Design review: an antibody Fv against a HicB-like antitoxin domain from Candidatus Curtissbacteria

The target was a HicB-like antitoxin domain from Candidatus Curtissbacteria; the sequence below may be one domain of a longer protein. HicB antitoxins typically neutralize a partner toxin, HicA, that cleaves RNA. The binder was an antibody Fv, with its heavy chain variable domain called HC and its light chain variable domain LC. Nothing described here was made or tested in a laboratory: structures, contacts and rankings were all computed.

Target sequence: MLPKISLKDKYKLPDKLKVLIIKSKSGGLTAKLVDYPGCITHAQSMGELIENLNDAVLTYFEVPRNEAVMADFVYAPTQPTLRLKIKPKEKPNIFVPVFPTYSHA

Starting Fv, HC then LC: VH: QVQLQQSGAELVKPGASVKLSCKASGYTSTRYLMNWVRQRPEQGLEWIGWISPGSGVTQYNEKFKGKATLTTDTSSSTAYMQLSRLTSEDSAVYFCARSFLLSALDYWGQGTLVTVSA VL: DIVMTQSPATLSVTPGDRVSLSCRASQSLDAILHWYQQKSHESPRLLIKYVAFHDSGIPSRFSGSGSGSDFTLSINSVEPEDVGVYYCQNYSNNRRTFGAGTKLELK

Predicted starting complex, target first:
Amino acid sequence: MLPKISLKDKYKLPDKLKVLIIKSKSGGLTAKLVDYPGCITHAQSMGELIENLNDAVLTYFEVPRNEAVMADFVYAPTQPTLRLKIKPKEKPNIFVPVFPTYSHA
Amino acid sequence: QVQLQQSGAELVKPGASVKLSCKASGYTSTRYLMNWVRQRPEQGLEWIGWISPGSGVTQYNEKFKGKATLTTDTSSSTAYMQLSRLTSEDSAVYFCARSFLLSALDYWGQGTLVTVSA
Amino acid sequence: DIVMTQSPATLSVTPGDRVSLSCRASQSLDAILHWYQQKSHESPRLLIKYVAFHDSGIPSRFSGSGSGSDFTLSINSVEPEDVGVYYCQNYSNNRRTFGAGTKLELK
Repeated sequence: MLPKISLKDKYKLPDKLKVLIIKSKSGGLTAKLVDYPGCITHAQSMGELIENLNDAVLTYFEVPRNEAVMADFVYAPTQPTLRLKIKPKEKPNIFVPVFPTYSHA
Repeated sequence: QVQLQQSGAELVKPGASVKLSCKASGYTSTRYLMNWVRQRPEQGLEWIGWISPGSGVTQYNEKFKGKATLTTDTSSSTAYMQLSRLTSEDSAVYFCARSFLLSALDYWGQGTLVTVSA
Repeated sequence: DIVMTQSPATLSVTPGDRVSLSCRASQSLDAILHWYQQKSHESPRLLIKYVAFHDSGIPSRFSGSGSGSDFTLSINSVEPEDVGVYYCQNYSNNRRTFGAGTKLELK
């Protein structure tokens, strides 16, 4: 029986995401991936944006829904919310995969 | 508005089965997992499992394998949990709750009380 | 399996107090830790996801912090409406694990 391959490795998902976050005039947030121009999403809050971004990444890399639900990681920002930059032309925010696996004592 | 509406209270005898429902509205149900959580009297929360409405994929807490069976009806946006071979230990409030993958349980149903009485 | 240990079991406070509720994991965790509030006769309510990020509409007096195996929910100035039980919850190894809860009550 072959060992299982992480979803990230199977679909060659990126090791980090460079995310531009833009506040719309309507009050919402838009996230755009610098290195993947068609990967864009919207949300009304930062917490929602993180979830929508992860869904957008899985869709962009064509991960089938039945495999996506088995994901063992989530892309999350490397810093707390207060350091996320919300402006056009600012440096992008860095999101990295977070793997919620057991850590051996 | 996101809403999870659960079926009404159940009073059942030991050995019986019961099927609880959770109707989702206000969002695209196939994008989210539906989780089920048990809360026995004066006890905390226990995660039972989740189901993906679009794919039908499930994941169970090992403790509840053989006890709980999760299904969905995507046409009615309703998730179901069947509890089998009930004992008094199964008397509890059962919640449905939505999640995006690994994320938090962001919306919860009102809970369904199941009472198993001899 | 991961065990989530919350302390104290019960916390009696006066309105206006700053309080901290502890959640300790039996193993070092990544940032997949969430906090919920459950008031009497209600469903749980999401407060904070991913250690530190507020859910929509959550008052700023709630904050989360921590890393590794030690996590904290802080309430900067407790209000009477904050009475309830607070649960931490981890997702790992395809399982959701809740702590036993901390009951917050007023003196």

Residues were numbered sequentially along each chain, not by an antibody scheme. The site combined helical segments, including target I50, E51, N52, D55, N66, V69 and M70, with loop residues such as F73, V74, P77 and Y102. It therefore offered both acidic groups and nonpolar patches. In the starting model, HC R31 paired with target D55, HC L33 and L101 lay against V69, and HC F100 and S103 met E51. On the other chain, LC K49 paired with target E51, LC Y50 and F53 covered I50 and nearby loops, and LC N93 reached P100 and Y102. This Fv was the first current lead.

The first mutant carried HC T30W + W50Y + L101Y and LC I32F. It underperformed the current lead in silico, so the lead stayed. HC L101, in CDR-H3, had rested on target V69, and LC I32, in CDR-L1, on V98; HC T30 and W50 had only grazed the target. The mutant's placement was too uncertain to read new contacts. The added bulk at HC 101 may not have fitted.

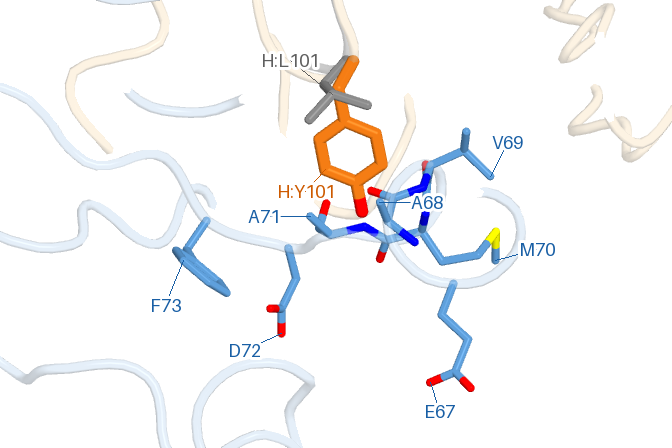
HC L101Y, with the old side chain gray, the new one orange and target residues including V69 and M70 blue, laid onto the earlier pose. Dashes in these pictures mark polar contacts in a single prediction; the text follows the consensus of the predictions, so the two can differ.

Next came HC F100Y with LC Q27S + Y50D + N93F. This mutant fell far short of the current lead in silico and was dropped. HC F100 had touched target E51, N54 and D55, while LC Q27 and N93 had met Y102, and LC Y50, in CDR-L2, had covered I50 and V74. The new interface could not be modelled reliably. An acid at LC 50 probably suited those nonpolar neighbors badly.

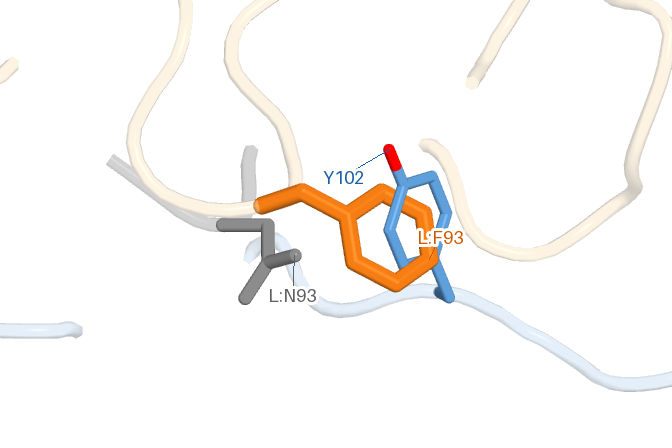
LC N93F near target Y102, laid onto the earlier pose.

The third mutant combined HC S103N with LC A31S + D55H + N93Q. In silico it underperformed by a wide margin, leaving the lead in place. HC S103 had hydrogen-bonded to target E51, and LC N93 had paired backbone to backbone with P100. LC A31 made only marginal contact and LC D55 none that lasted. With no dependable model of the mutant, the contacts did not show which mutation mattered.

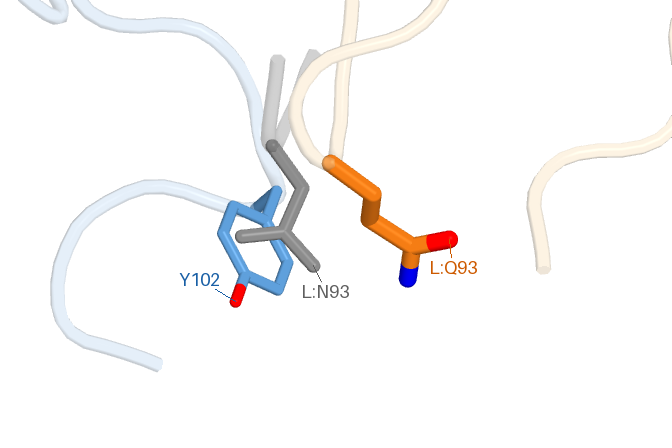
LC N93Q beside target Y102.

HC L101D was then joined to LC D30T + A31G + N93D. The current lead far outperformed this mutant in silico and was kept. HC L101 had sat against target V69, LC D30 against V98, and LC N93 against P100 and Y102. The computed pose was not trustworthy, but a charged aspartate was probably a poor replacement for leucine beside valine.

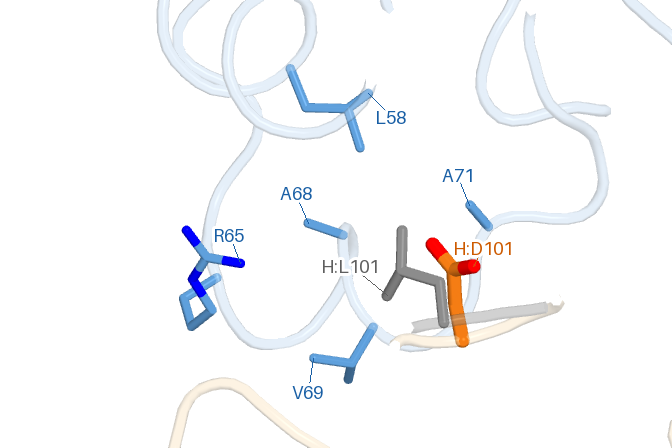
HC L101D among target L58, R65 and V69.

A further mutant held HC S52Q and LC D30I + F53M + Y91K. Far underperforming in silico, it did not replace the lead. HC S52, in CDR-H2, had touched target V69; LC F53, in CDR-L2, had covered I50, P77, P80 and T81. LC Y91 had only brushed P100. No new contacts could be assigned with confidence, though losing the aromatic ring at LC 53 may have weakened the predicted packing.

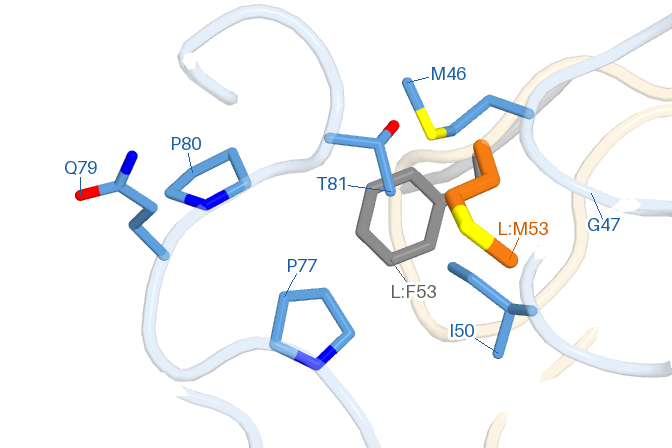
LC F53M near target I50, P77 and P80.

HC L102I was tested with LC D30E + F53E + S92T. The mutant underperformed in silico, less severely than the previous one, and the lead stood. HC L102 had filled a patch of target F73, V74 and P100, and LC S92 had also met P100. Where the mutated residues settled remained unclear. A glutamate at LC 53 would be expected to sit poorly among I50 and the prolines.

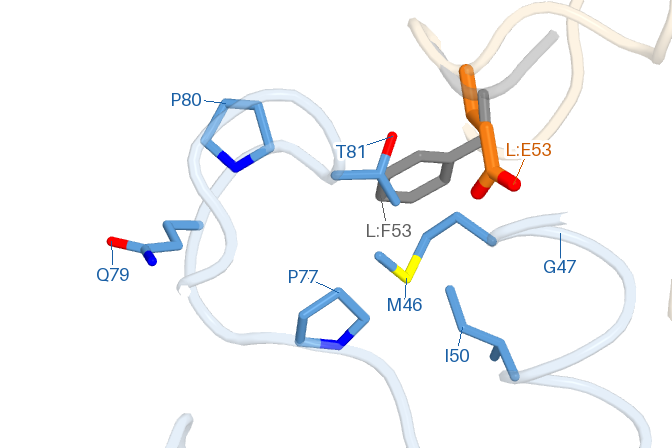
LC F53E near target I50, P77 and P80.

The following mutant had HC S55L and LC S28Q + Y50V + S92Y. It was far outperformed in silico by the current lead, which remained. HC S55 had touched target N66, LC Y50 I50 and V74, and LC S92 P100; LC S28 had no steady contact. The mutant's interface was unresolved. Leucine may have been a poor partner for the polar side chain of N66.

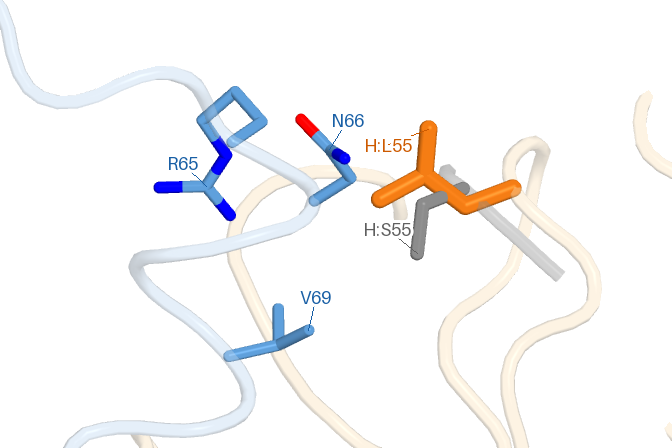
HC S55L near target R65, N66 and V69.

HC L33H + L101N and LC S28T + Y91R made up the next mutant. It underperformed in silico and was set aside. Both HC L33, in CDR-H1, and HC L101 had rested on target V69, so two nonpolar contacts with one residue had been replaced by polar groups. That may have cost predicted affinity, although no reliable pose was available to confirm it.

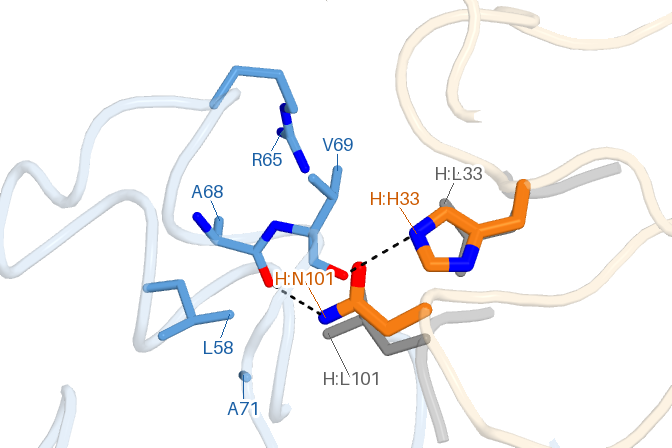
HC L33H and L101N around target V69 and L58.

HC R31N was paired with LC Q27S + Y50I + F53N. This mutant underperformed heavily in silico, and the lead was unchanged. HC R31 had bonded to target N52 and D55, while LC Y50 and F53 had together covered I50. The new arrangement was not predicted with confidence. Loss of both aromatic rings from CDR-L2 was a plausible contributor, but HC R31N changed at the same time.

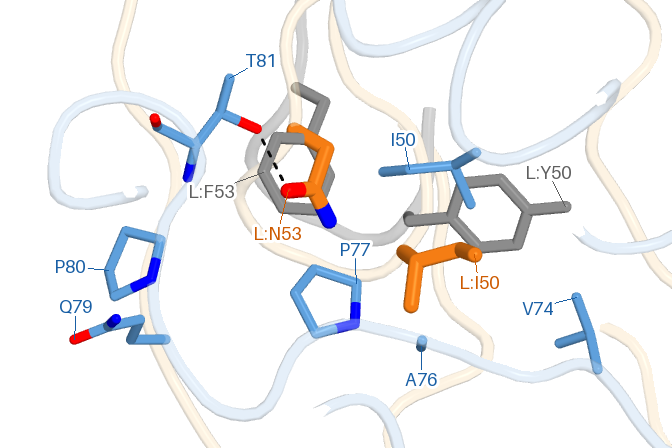
LC Y50I and F53N near target I50, V74 and P77.

The next set was HC R31P + L102H and LC F53L + S92N. In silico, the mutant trailed the lead by a large margin and was not carried forward. HC R31 had met target N52 and D55, HC L102 had met F73, V74 and P100, and LC F53 had covered I50 and P77. The mutant could not be placed reliably. Proline offered no polar side chain to replace the arginine's bonds, which may have hurt.

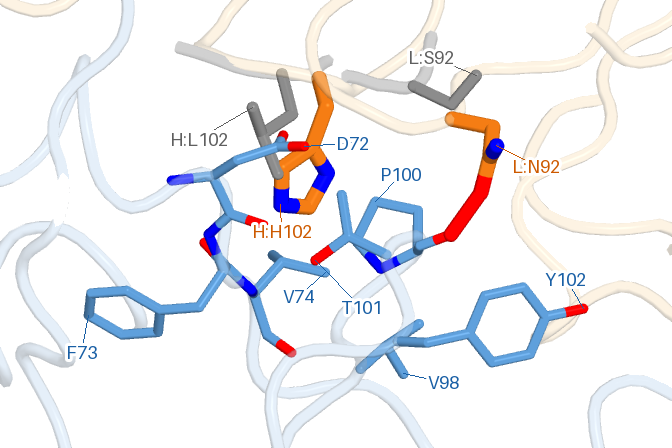
HC L102H and LC S92N near target F73, V74 and P100.

HC R31P returned, now with LC K49R + Y50E + F53L. Again the mutant far underperformed in silico, and the lead held. LC K49, a framework residue, had formed a salt bridge with target E51, and arginine retained its positive charge. LC Y50E, however, placed an acid where tyrosine had met nonpolar I50 and V74, a likely penalty. No settled pose separated the effects.

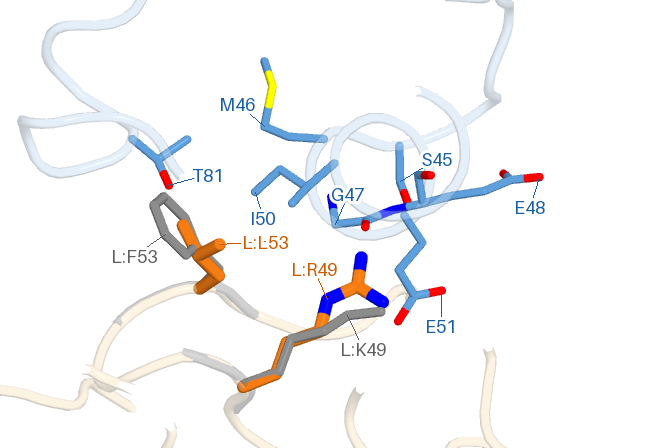
LC K49R and F53L near target G47, I50 and E51, laid onto the earlier pose.

HC D106N was combined with LC Q27S + Y50T + Y91L. The result was a mutant far behind the current lead in silico, so nothing changed. HC D106 had stood close to target E51, a like charge that asparagine would remove, yet any such benefit did not rescue the set. LC Y50T gave up the ring over I50 and V74, a possible reason, though the altered contacts could not be read.

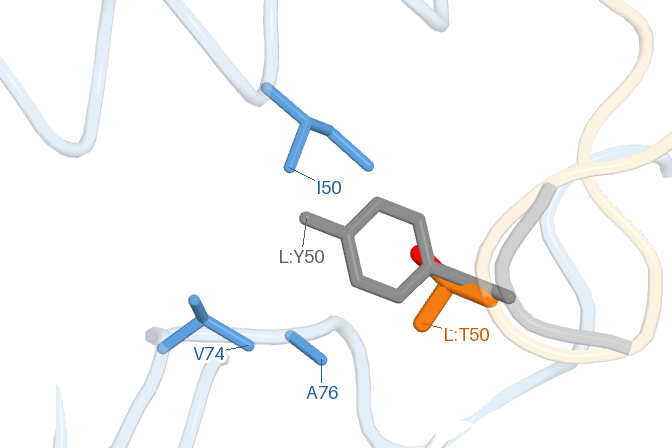
LC Y50T near target I50, V74 and A76.

The next mutant contained HC L33Y + L102N and LC S92V + N93R. It far outperformed the current lead in silico and became the new lead. HC Y33 kept the contact with target V69 and added hydrogen bonds to the side chain and backbone of N66; tyrosine's mix of ring and polar group probably suited that pair. HC N102 exchanged the F73, V74 and P100 packing for contact with V69 and a bond to the backbone of F73. LC V92 only skimmed D72, while the backbone of LC R93 bonded to it. The whole pose shifted: HC S55 bonded to N66, and HC D106 no longer crowded E51. The four mutations were not separated.

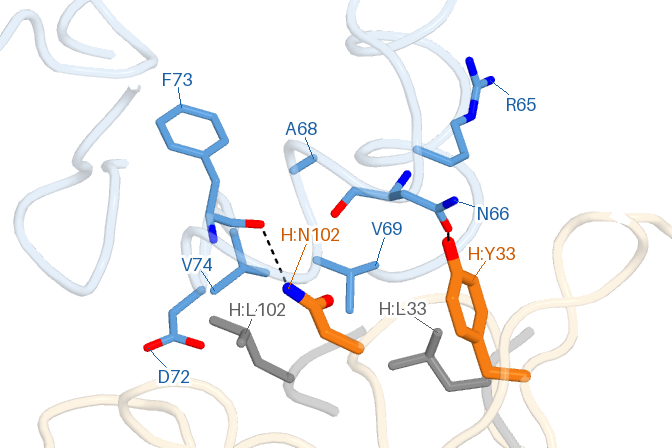
HC L33Y and L102N near target N66, V69 and F73.

On this new lead, HC R31E + L101F and LC D30V + N94K were introduced. The mutant far underperformed in silico and was rejected. HC R31 had paired with target D55 but also lay near the like-charged R65; HC L101 had touched D55, R65 and V69. The backbone of LC N94 had bonded to D72. Glutamate beside D55 probably brought repulsion, though the mutant's pose was not dependable.

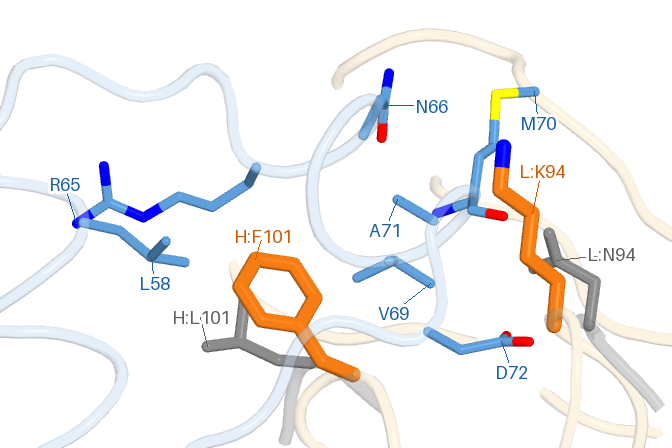
HC L101F and LC N94K near target V69, M70 and D72, laid onto the earlier pose.

HC Y33W + S52T and LC I32R + Y50K followed. In silico, this mutant was outperformed by a wide margin, and the lead stayed. HC Y33 had bonded to target N66; LC I32 had touched V74 and V98, and LC Y50 had met I50 and V74. The replacement contacts were unknown. Positive charges at both LC positions were probably unwelcome against those nonpolar residues.

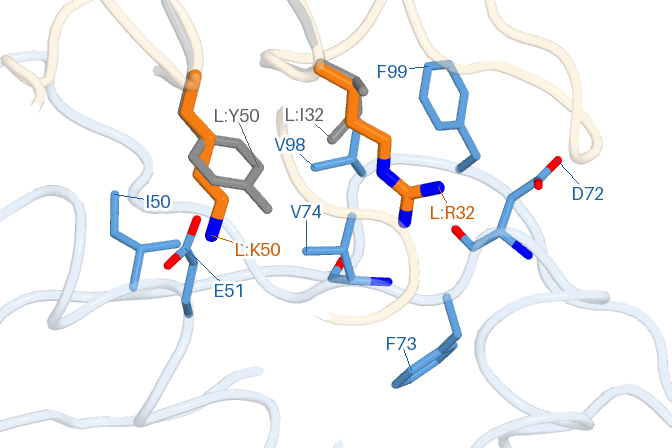
LC I32R and Y50K near target I50, V74 and V98, laid onto the earlier pose.

Another mutant joined HC R31P + F100I with LC D30L + I32S. It far underperformed in silico, leaving the lead unchanged. Here the model was clear: HC P31 still touched target D55 and R65 but lost the salt bridge, HC I100 kept E51 but not D55, and LC S32 only grazed V74. HC L101 gained N54 and L58, which did not compensate. Reduced nonpolar surface at LC 32 may have contributed.

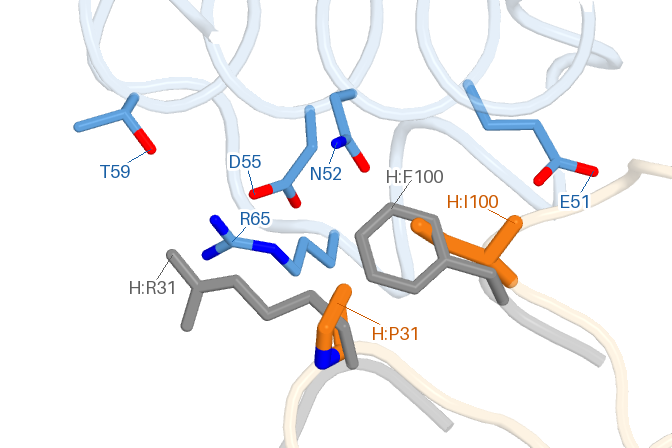
HC R31P and F100I near target E51, D55 and R65.

HC R31S + L105F was then combined with LC A31S + D55E. The mutant outperformed the current lead in silico and replaced it. HC S31 gave up the salt bridge but hydrogen-bonded to both target D55 and R65; a small neutral polar group may have suited this mixed-charge pair. HC F105 and LC E55 made no steady contact, and LC S31 only brushed the target. The pose shifted, adding a bond from HC Q59 to the backbone of M70 and contacts from HC L101 to N54 and L58, while LC F53 lost P77. The contacts did not isolate the cause.

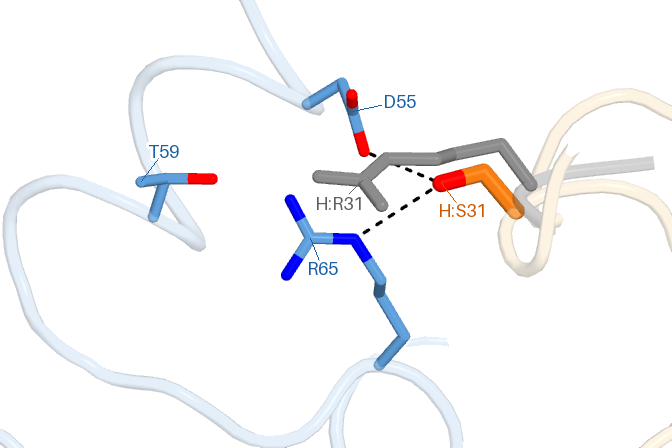
HC R31S near target D55, T59 and R65.

That mutant was the overall best, and it far outperformed the starting Fv in silico.

Final Fv, HC then LC: VH: QVQLQQSGAELVKPGASVKLSCKASGYTSTSYYMNWVRQRPEQGLEWIGWISPGSGVTQYNEKFKGKATLTTDTSSSTAYMQLSRLTSEDSAVYFCARSFLNSAFDYWGQGTLVTVSA VL: DIVMTQSPATLSVTPGDRVSLSCRASQSLDSILHWYQQKSHESPRLLIKYVAFHESGIPSRFSGSGSGSDFTLSINSVEPEDVGVYYCQNYVRNRRTFGAGTKLELK

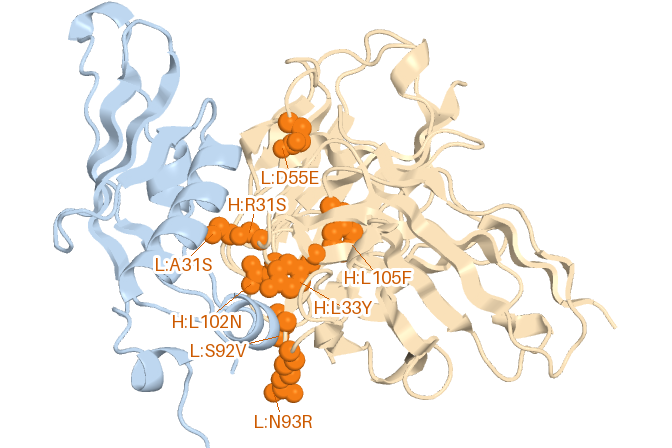
The whole final complex, with the target pale blue, the binder pale orange and side chains that differ from the start shown as orange spheres.

The predictions favored a binder whose heavy chain matched the helices with both polar and nonpolar groups. At HC 33, tyrosine served target N66 and V69 together, whereas sets with histidine or tryptophan there underperformed. HC L101 was best left as leucine, spanning N54, D55, L58, R65 and V69; tyrosine, phenylalanine, aspartate and asparagine all appeared in underperforming sets. HC 102 favored asparagine, and HC 31 a small polar serine between D55 and R65, though asparagine at 31 had failed in other company. HC F100 and S103 were worth keeping at E51.

On the light chain, the predictions favored keeping K49 for its salt bridge with target E51, and the aromatic Y50 and F53 over I50 and its neighbors. Every set that replaced either ring underperformed. Around target D72, the backbones of LC R93 and N94 and the positive side chain of LC R96 supplied the predicted hold. Acids near target E51, D55 or D72 were best avoided, as were charges against the nonpolar patch around I50 and V74. Because mutations always came in groups of four, these remain leanings about positions; single mutations would be the cleanest way to test them.